The starting design is a 90-residue helical minibinder that rests its second and third helices against its target, 2-iminobutanoate/2-iminopropanoate deaminase.

Target sequence: MEKIAIQTNQAPAAIGPYSQAVRVGNLVFTSGQLPVNPTTGELVTGDIQAETRQCLENVKAILEAAGTSLDNAIKLTVFIKDMDQFGKINEVYGTYFPKDKPARSCVEVARLPKDVNVEIEAIAVIK

Starting binder: DDDLSAEELVAENKRLIKKVKKKLKILKKLPKKSEETEKFIQMMENGIEFAEQALKSGDADNKILLRALRRNMRSDLKLFVAIMKKIAAQ

Structure prediction before any mutation:
Amino acid sequence: MEKIAIQTNQAPAAIGPYSQAVRVGNLVFTSGQLPVNPTTGELVTGDIQAETRQCLENVKAILEAAGTSLDNAIKLTVFIKDMDQFGKINEVYGTYFPKDKPARSCVEVARLPKDVNVEIEAIAVIK
Amino acid sequence: DDDLSAEELVAENKRLIKKVKKKLKILKKLPKKSEETEKFIQMMENGIEFAEQALKSGDADNKILLRALRRNMRSDLKLFVAIMKKIAAQ
């Protein structure tokens, strides 16, 4: 079964030993997405909802580069620095999955890369 | 744009690949390259390889993929212009 690395400039470049996503058969696995604006290369900071939105836009762009969409996501994992912000994060998250919601894990972590407050990864199918 | 057939999108992507390859050749011939330019060259090479593999595979009728490839290459062409303007201004 062939492993295909997904590549797009519509999401932050992989700046380390990883791919933006990998496809195996009809499944796509994204890297965890930080709140980096792919156009400017800058972190989105100071607003947890804007940060969450940027993470989800990055996931969306990667899934589209793989030939699928957020509608076909089957699992999301949301890594949060501060669980007290979960309500605000969840408010934005909900706007991206209006129907047929994927499975989800949400966990509070000690630290994330670049000291960000949120990181999101996804698994999706290609229909 | 959304009205294009998969076949029309494939043809457009093949045309864009040729354009991106020509710009890539220009960048690779520059005598002095900043780290920014070297990273951009690598990004263009990776994007071309991905696009060519996608067009050869059984995915050439996937319009989501084909539109994503088009966005990626159009973005590369815009950034090429920006980089060349920076070089010309120095």

On the binder's helix 2, N46 lies against the target's Q7, and F50 against its I6 and Q7. In the following loop, D59 forms a salt bridge with target R23, and N62 hydrogen-bonds to the backbone of target G67. Helix 3 sets I64 and A68 against the target's stretch from E64 to T68, pairs R71 with target E64, and reaches target N9 through N72 and D76.

None of these binders has been made or tested, so every structure and binding effect is a prediction. Each candidate applies swaps to the baseline, the best design so far.

## Candidate 1: F50H

What does F50H do on helix 2? It is predicted to weaken binding. Phenylalanine rests on the target's I6 and Q7, whereas histidine only grazes Q7 and A65. The smaller, more polar ring probably covers this patch less well, and extra packing by the binder's L65 and A68 does not make up for it.

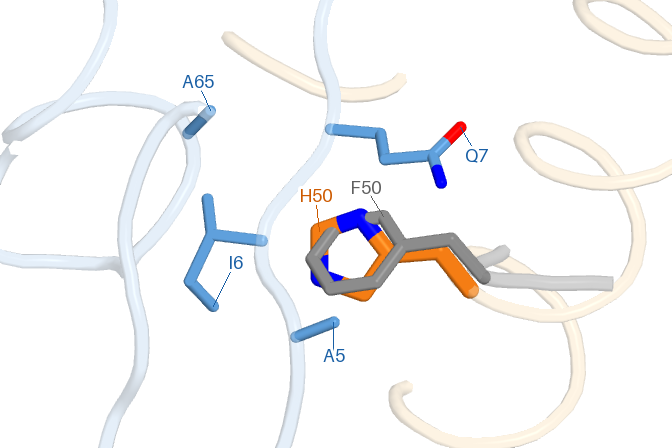
F50H, with the old side chain in gray, the new one in orange, and target A5, I6, Q7 and A65 in blue. The close-ups each come from a single predicted structure, whose polar contacts are dashed; some don't hold up in repeat predictions, and the text doesn't count them.

## Candidate 2: M43Q

How about M43Q, earlier on the same helix? This swap is predicted to strengthen binding and joins the baseline. Methionine hardly reached the target, but glutamine settles against its N9, plausibly because an amide suits that polar loop. Elsewhere, binder S75 gains a hydrogen bond to target Q10, while binder N72 loses its bond to the N9 side chain.

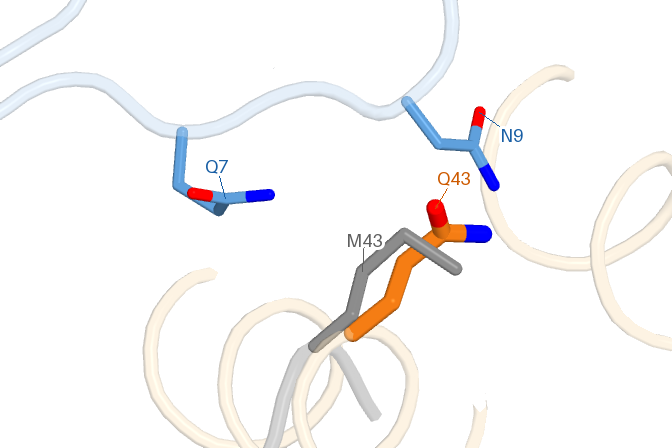
M43Q beside the target's Q7 and N9.

## Candidate 3: Q43W, A68N

What happens when Q43W is paired with A68N? Binding is predicted to weaken sharply, and the binder no longer has a reliable placement. Tryptophan may be too bulky for glutamine's spot against target N9, or asparagine may crowd target E64 and A65, which alanine only brushed.

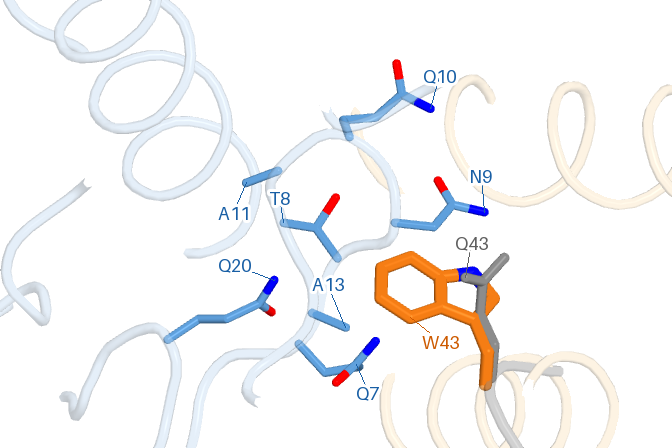
Q43W laid onto the baseline's pose, near target Q7, T8, N9 and Q10.

## Candidate 4: N46D, I64K, R71E

How do N46D, I64K and R71E fare together? They are predicted to impair binding severely. D46 still meets target Q7, but K64 loses isoleucine's packing against target E64, and E71 gives up the salt bridge to that same residue. An acid in place of E64's positive partner is a likely culprit, though it is not tested alone. Helix 2 picks up contacts, while the binder's N62, N72 and S75 lose some.

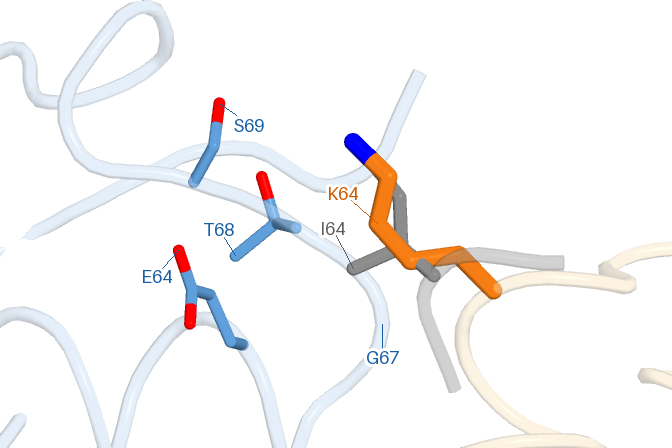
I64K with target E64, G67, T68 and S69.

## Candidate 5: N72Y, S75H, D76W

What if helix 3 takes N72Y, S75H and D76W? The trio is predicted to weaken binding greatly, leaving no dependable model of the complex. The original side chains are small and hydrogen-bond to the target's N9 or Q10. Rings probably fit poorly so close to that loop.

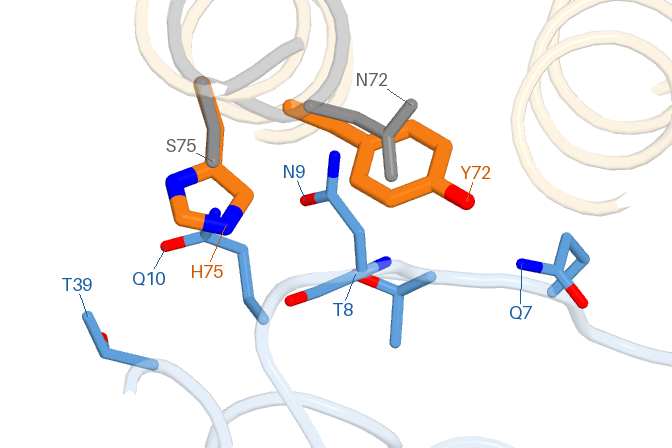
N72Y and S75H overlaid on the baseline's pose, by target T8, N9 and Q10.

## Candidate 6: Q43R, N62T, L65F

Where do Q43R, N62T and L65F lead? They are predicted to impair binding heavily, and the binder's position becomes uncertain. In the baseline, Q43 touches target N9, N62 bonds to the backbone of target G67, and L65 skims the surface nearby. Threonine may not reproduce that bond, and either larger residue could crowd the interface.

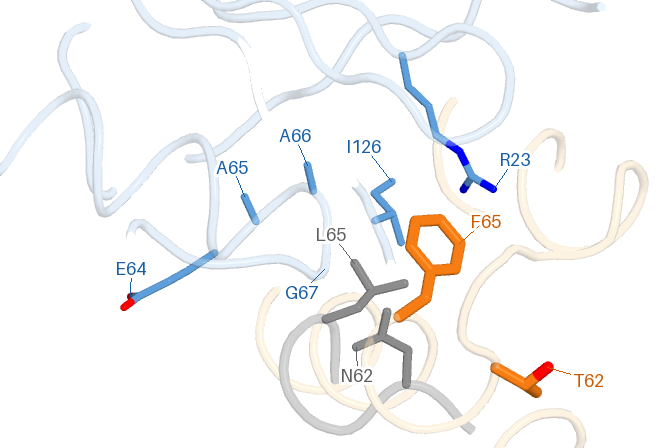
L65F and N62T near target R23, E64, A65 and G67.

## Candidate 7: D76R

What does D76R do by itself? This helix 3 swap is predicted to weaken binding drastically, with no trustworthy bound arrangement. Aspartate can accept a hydrogen bond from the amide of target N9. Arginine is a long, positive donor, so the site appears sensitive to length, charge or both.

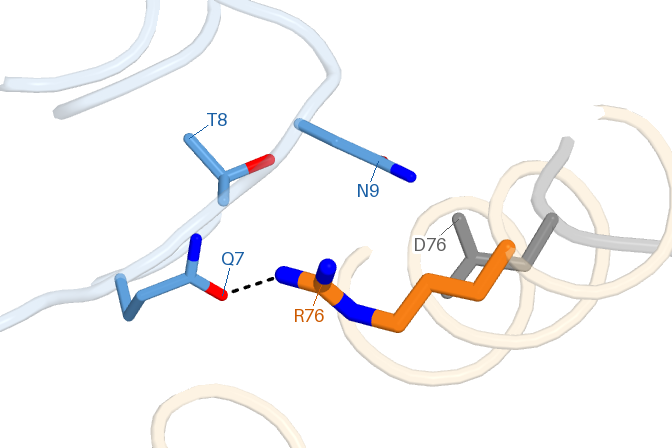
D76R next to target Q7, T8 and N9.

## Candidate 8: D59W, N72H

And D59W combined with N72H? The pair is predicted to impair binding greatly, and how it would dock is unclear. Tryptophan cannot replace aspartate's salt bridge to target R23, and histidine may not match asparagine's hydrogen-bond geometry at target N9. Either could be responsible.

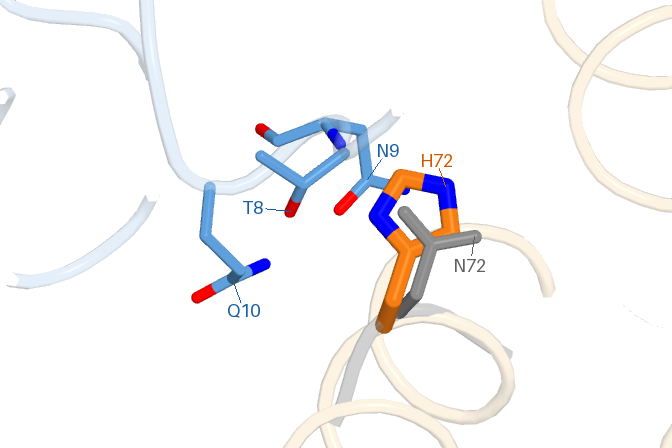
N72H placed on the baseline's pose, with target T8, N9 and Q10.

## Candidate 9: N46K

Does N46K make a difference? It is predicted to leave binding about the same, so the baseline keeps asparagine. Lysine leans on target Q7 as asparagine does, suggesting that this helix 2 contact depends little on the tip of the side chain.

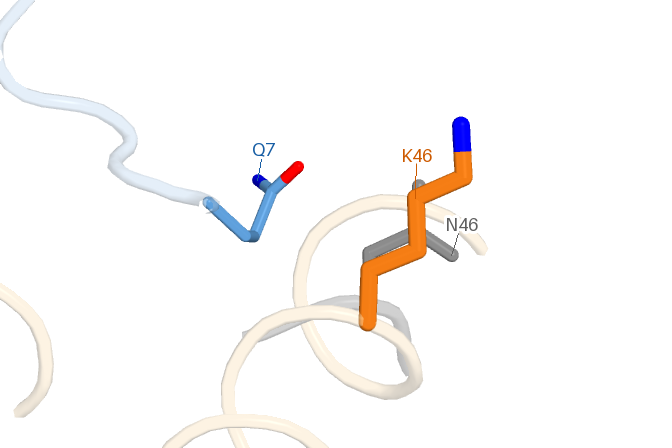
N46K alongside target Q7.

## Candidate 10: Q43R, F50Q, S75T

What comes of Q43R, F50Q and S75T? Binding is predicted to weaken markedly, and no convincing complex emerges. Losing the ring over target I6 and Q7 is a plausible cause, given F50H. However, the other swaps alter residues that meet target N9 and Q10, so they may share the blame.

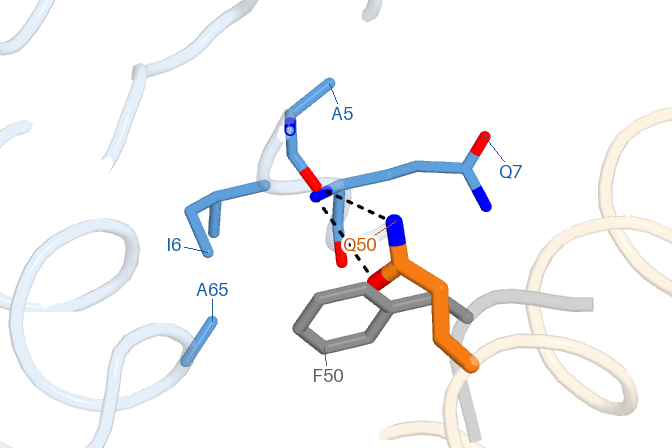
F50Q among target A5, I6, Q7 and A65.

## Candidate 11: N46K, F50Y, N72S

How does the binder respond to N46K, F50Y and N72S? The set is predicted to improve binding, and all three swaps carry forward. K46 stays against target Q7. Y50 preserves the ring's packing on target I6 and Q7, and its hydroxyl adds a hydrogen bond to the backbone of target A65. S72 bonds to target T8 as well as N9, where asparagine engaged only N9. Since N46K alone changed little, the gain probably comes from one or both of the others.

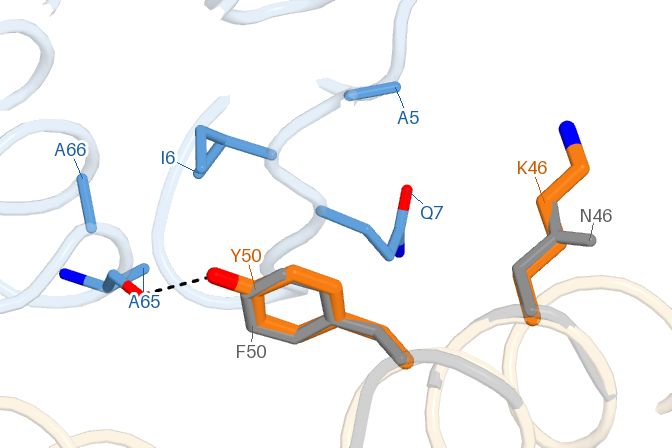
F50Y and N46K with target I6, Q7, A65 and A66.

## Candidate 12: Q43H, D59Y

What follows from Q43H plus D59Y? They are predicted to weaken binding substantially. H43 loses glutamine's packing on target N9 and only brushes target Q7. Y59 still touches and hydrogen-bonds to target R23, but a neutral tyrosine is probably a poor substitute for a charge pair.

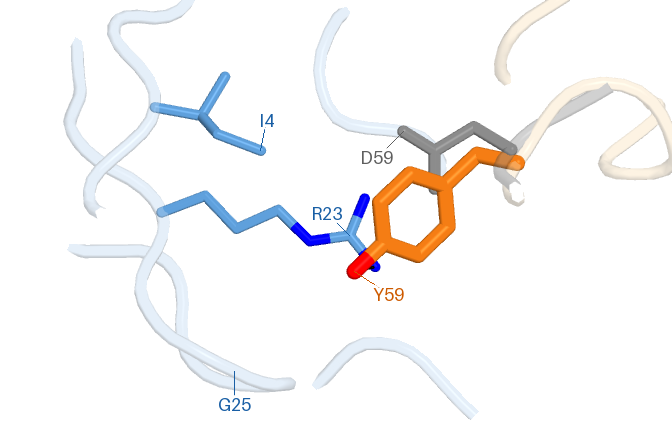
D59Y near target I4, R23 and G25.

## Candidate 13: L65Y

What is the effect of L65Y, early in helix 3? It is predicted to impair binding severely, leaving the binder without a settled position. Leucine makes only glancing contact with target E64, A65 and G67. Light contact need not mean spare room, and a rigid tyrosine may obstruct the target or disturb the binder's own packing.

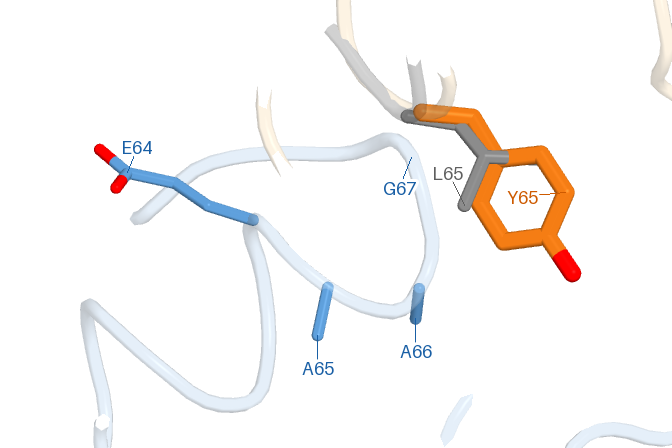
L65Y beside target E64, A65, A66 and G67.

## Candidate 14: I64F, L65K

What about the neighboring swaps I64F and L65K? Binding is predicted to weaken steeply, and the complex cannot be modelled with confidence. Isoleucine fits against target E64, G67 and T68, where a flat ring may not. Lysine also puts a charge in leucine's nonpolar spot, and the two effects cannot be separated.

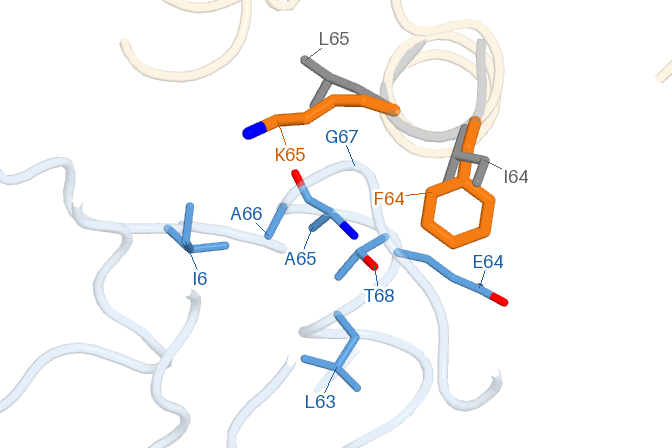
I64F and L65K superimposed on the baseline's pose, by target E64, A65, G67 and T68.

## Candidate 15: D59R, R71N, D76T

How do D59R, R71N and D76T play out? Together they are predicted to impair binding greatly. R59 puts a positive charge beside target R23, and N71 touches target Q10 but forfeits the salt bridge to target E64. T76 keeps a hydrogen bond to target N9, although binder Q43 slips off that residue. The broken charge pairs are the likeliest explanation.

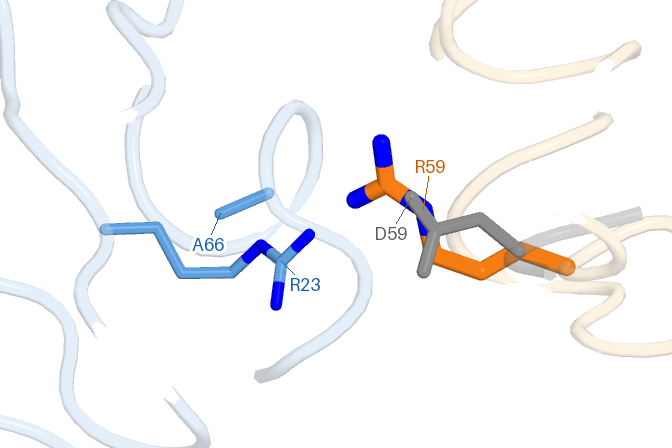
D59R with target R23 and A66.

## Candidate 16: Y50F, S75M

What do Y50F and S75M change? They are predicted to weaken binding. Phenylalanine still covers target I6 and Q7 but cannot bond to the backbone of target A65. M75 trades serine's hydrogen bond to target Q10 for packing on target N9, which binder Q43 loses. The result fits a useful role for tyrosine's hydroxyl without isolating it.

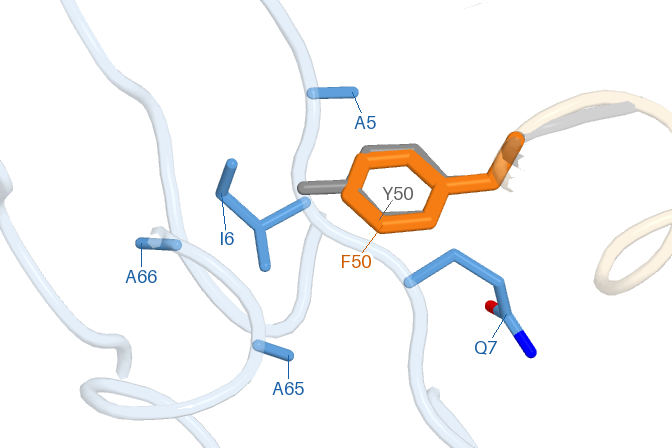
Y50F near target I6, Q7, A65 and A66.

## Candidate 17: G47D, L79K

What happens with G47D and L79K? The pair is predicted to strengthen binding and enters the baseline. On helix 2, glycine scarcely reached target Q7, whereas aspartate hydrogen-bonds to target Q7 and N9 and nestles against N9. A carboxylate is a natural partner for those amides. Binder R71 also gains packing on target Q10. Position 79 has no lasting target contact before or after, so D47 is the likelier contributor, though K79 could act indirectly.

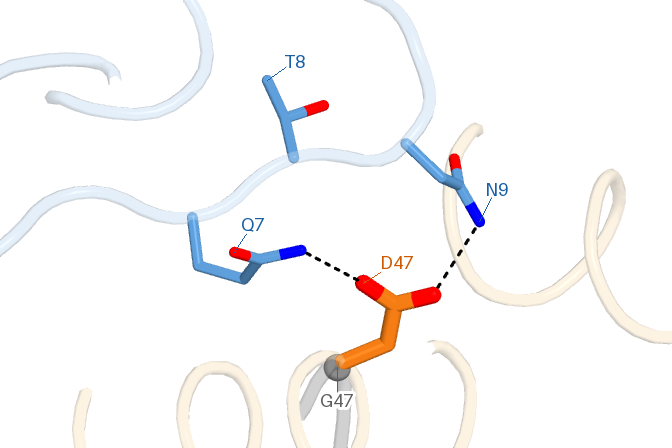
G47D beside target Q7, T8 and N9.

## Candidate 18: S75G

Does S75G shift anything? Binding is predicted to stay essentially unchanged, and the baseline retains serine. Glycine gives up the hydrogen bond to target Q10, but the backbone of binder R71 picks up a bond to that residue, which may compensate.

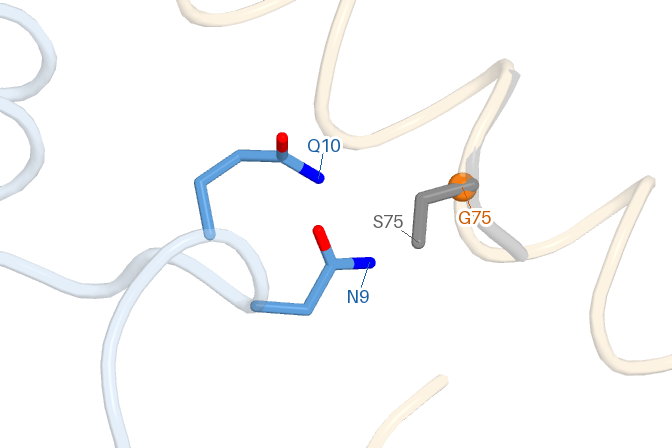
S75G with target N9 and Q10.

## Candidate 19: K46L, Y50S, Q53W

How does helix 2 take K46L, Y50S and Q53W? These swaps are predicted to impair binding sharply, with no reliable docking. Serine is probably too short to replace tyrosine against target I6, Q7 and A65. Leucine also changes a contact with Q7, and tryptophan adds bulk where glutamine just grazed target I4.

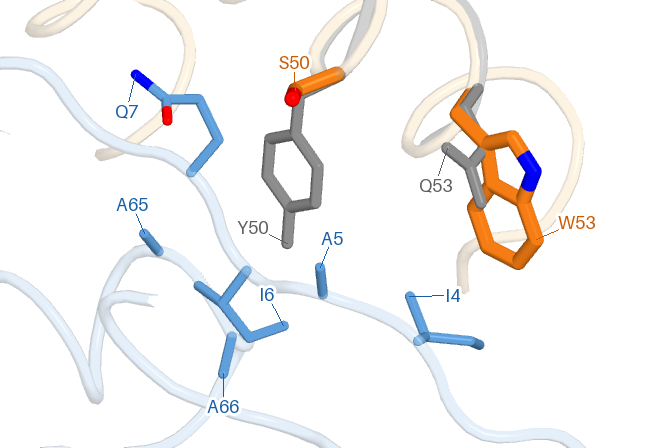
Y50S and Q53W laid over the baseline's pose, near target I4, I6, Q7 and A65.

## The resulting design

The best design is candidate 17, which carries M43Q, N46K, G47D, F50Y, N72S and L79K. Together these swaps are predicted to improve binding greatly over the start, and the interface is modelled with confidence.

Final binder: DDDLSAEELVAENKRLIKKVKKKLKILKKLPKKSEETEKFIQQMEKDIEYAEQALKSGDADNKILLRALRRSMRSDLKKFVAIMKKIAAQ

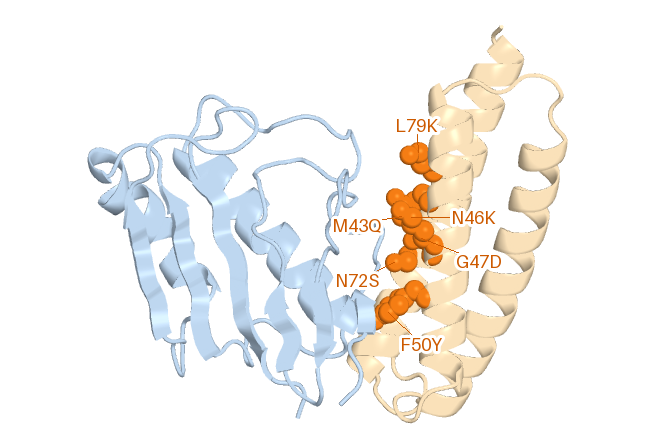
The whole final complex, with the target in pale blue, the binder in pale orange and side chains that differ from the start as orange spheres.

## What this target wants

Along the target's loop from Q7 to Q10, the predictions favor modestly sized polar side chains on the binder: Q43, D47, S72 and D76. Beside the target's I6 and Q7, they favor an aromatic ring at binder position 50, probably best a tyrosine, whose hydroxyl reaches the backbone of target A65.

They also favor complementary charges, with binder D59 facing target R23 and binder R71 facing target E64. Around target G67, the best design keeps N62 for a hydrogen bond and I64 for aliphatic packing. The evidence for these four binder positions comes only from combined swaps. Positions 46 and 75 look more forgiving, accepting asparagine or lysine and serine or glycine, respectively.

The clearest things to avoid in the binder are tyrosine at 65, arginine at 76 and, less severely, histidine at 50, each predicted to weaken binding by itself. More tentatively, the predictions argue against breaking either salt bridge or crowding the target's N9 with large side chains.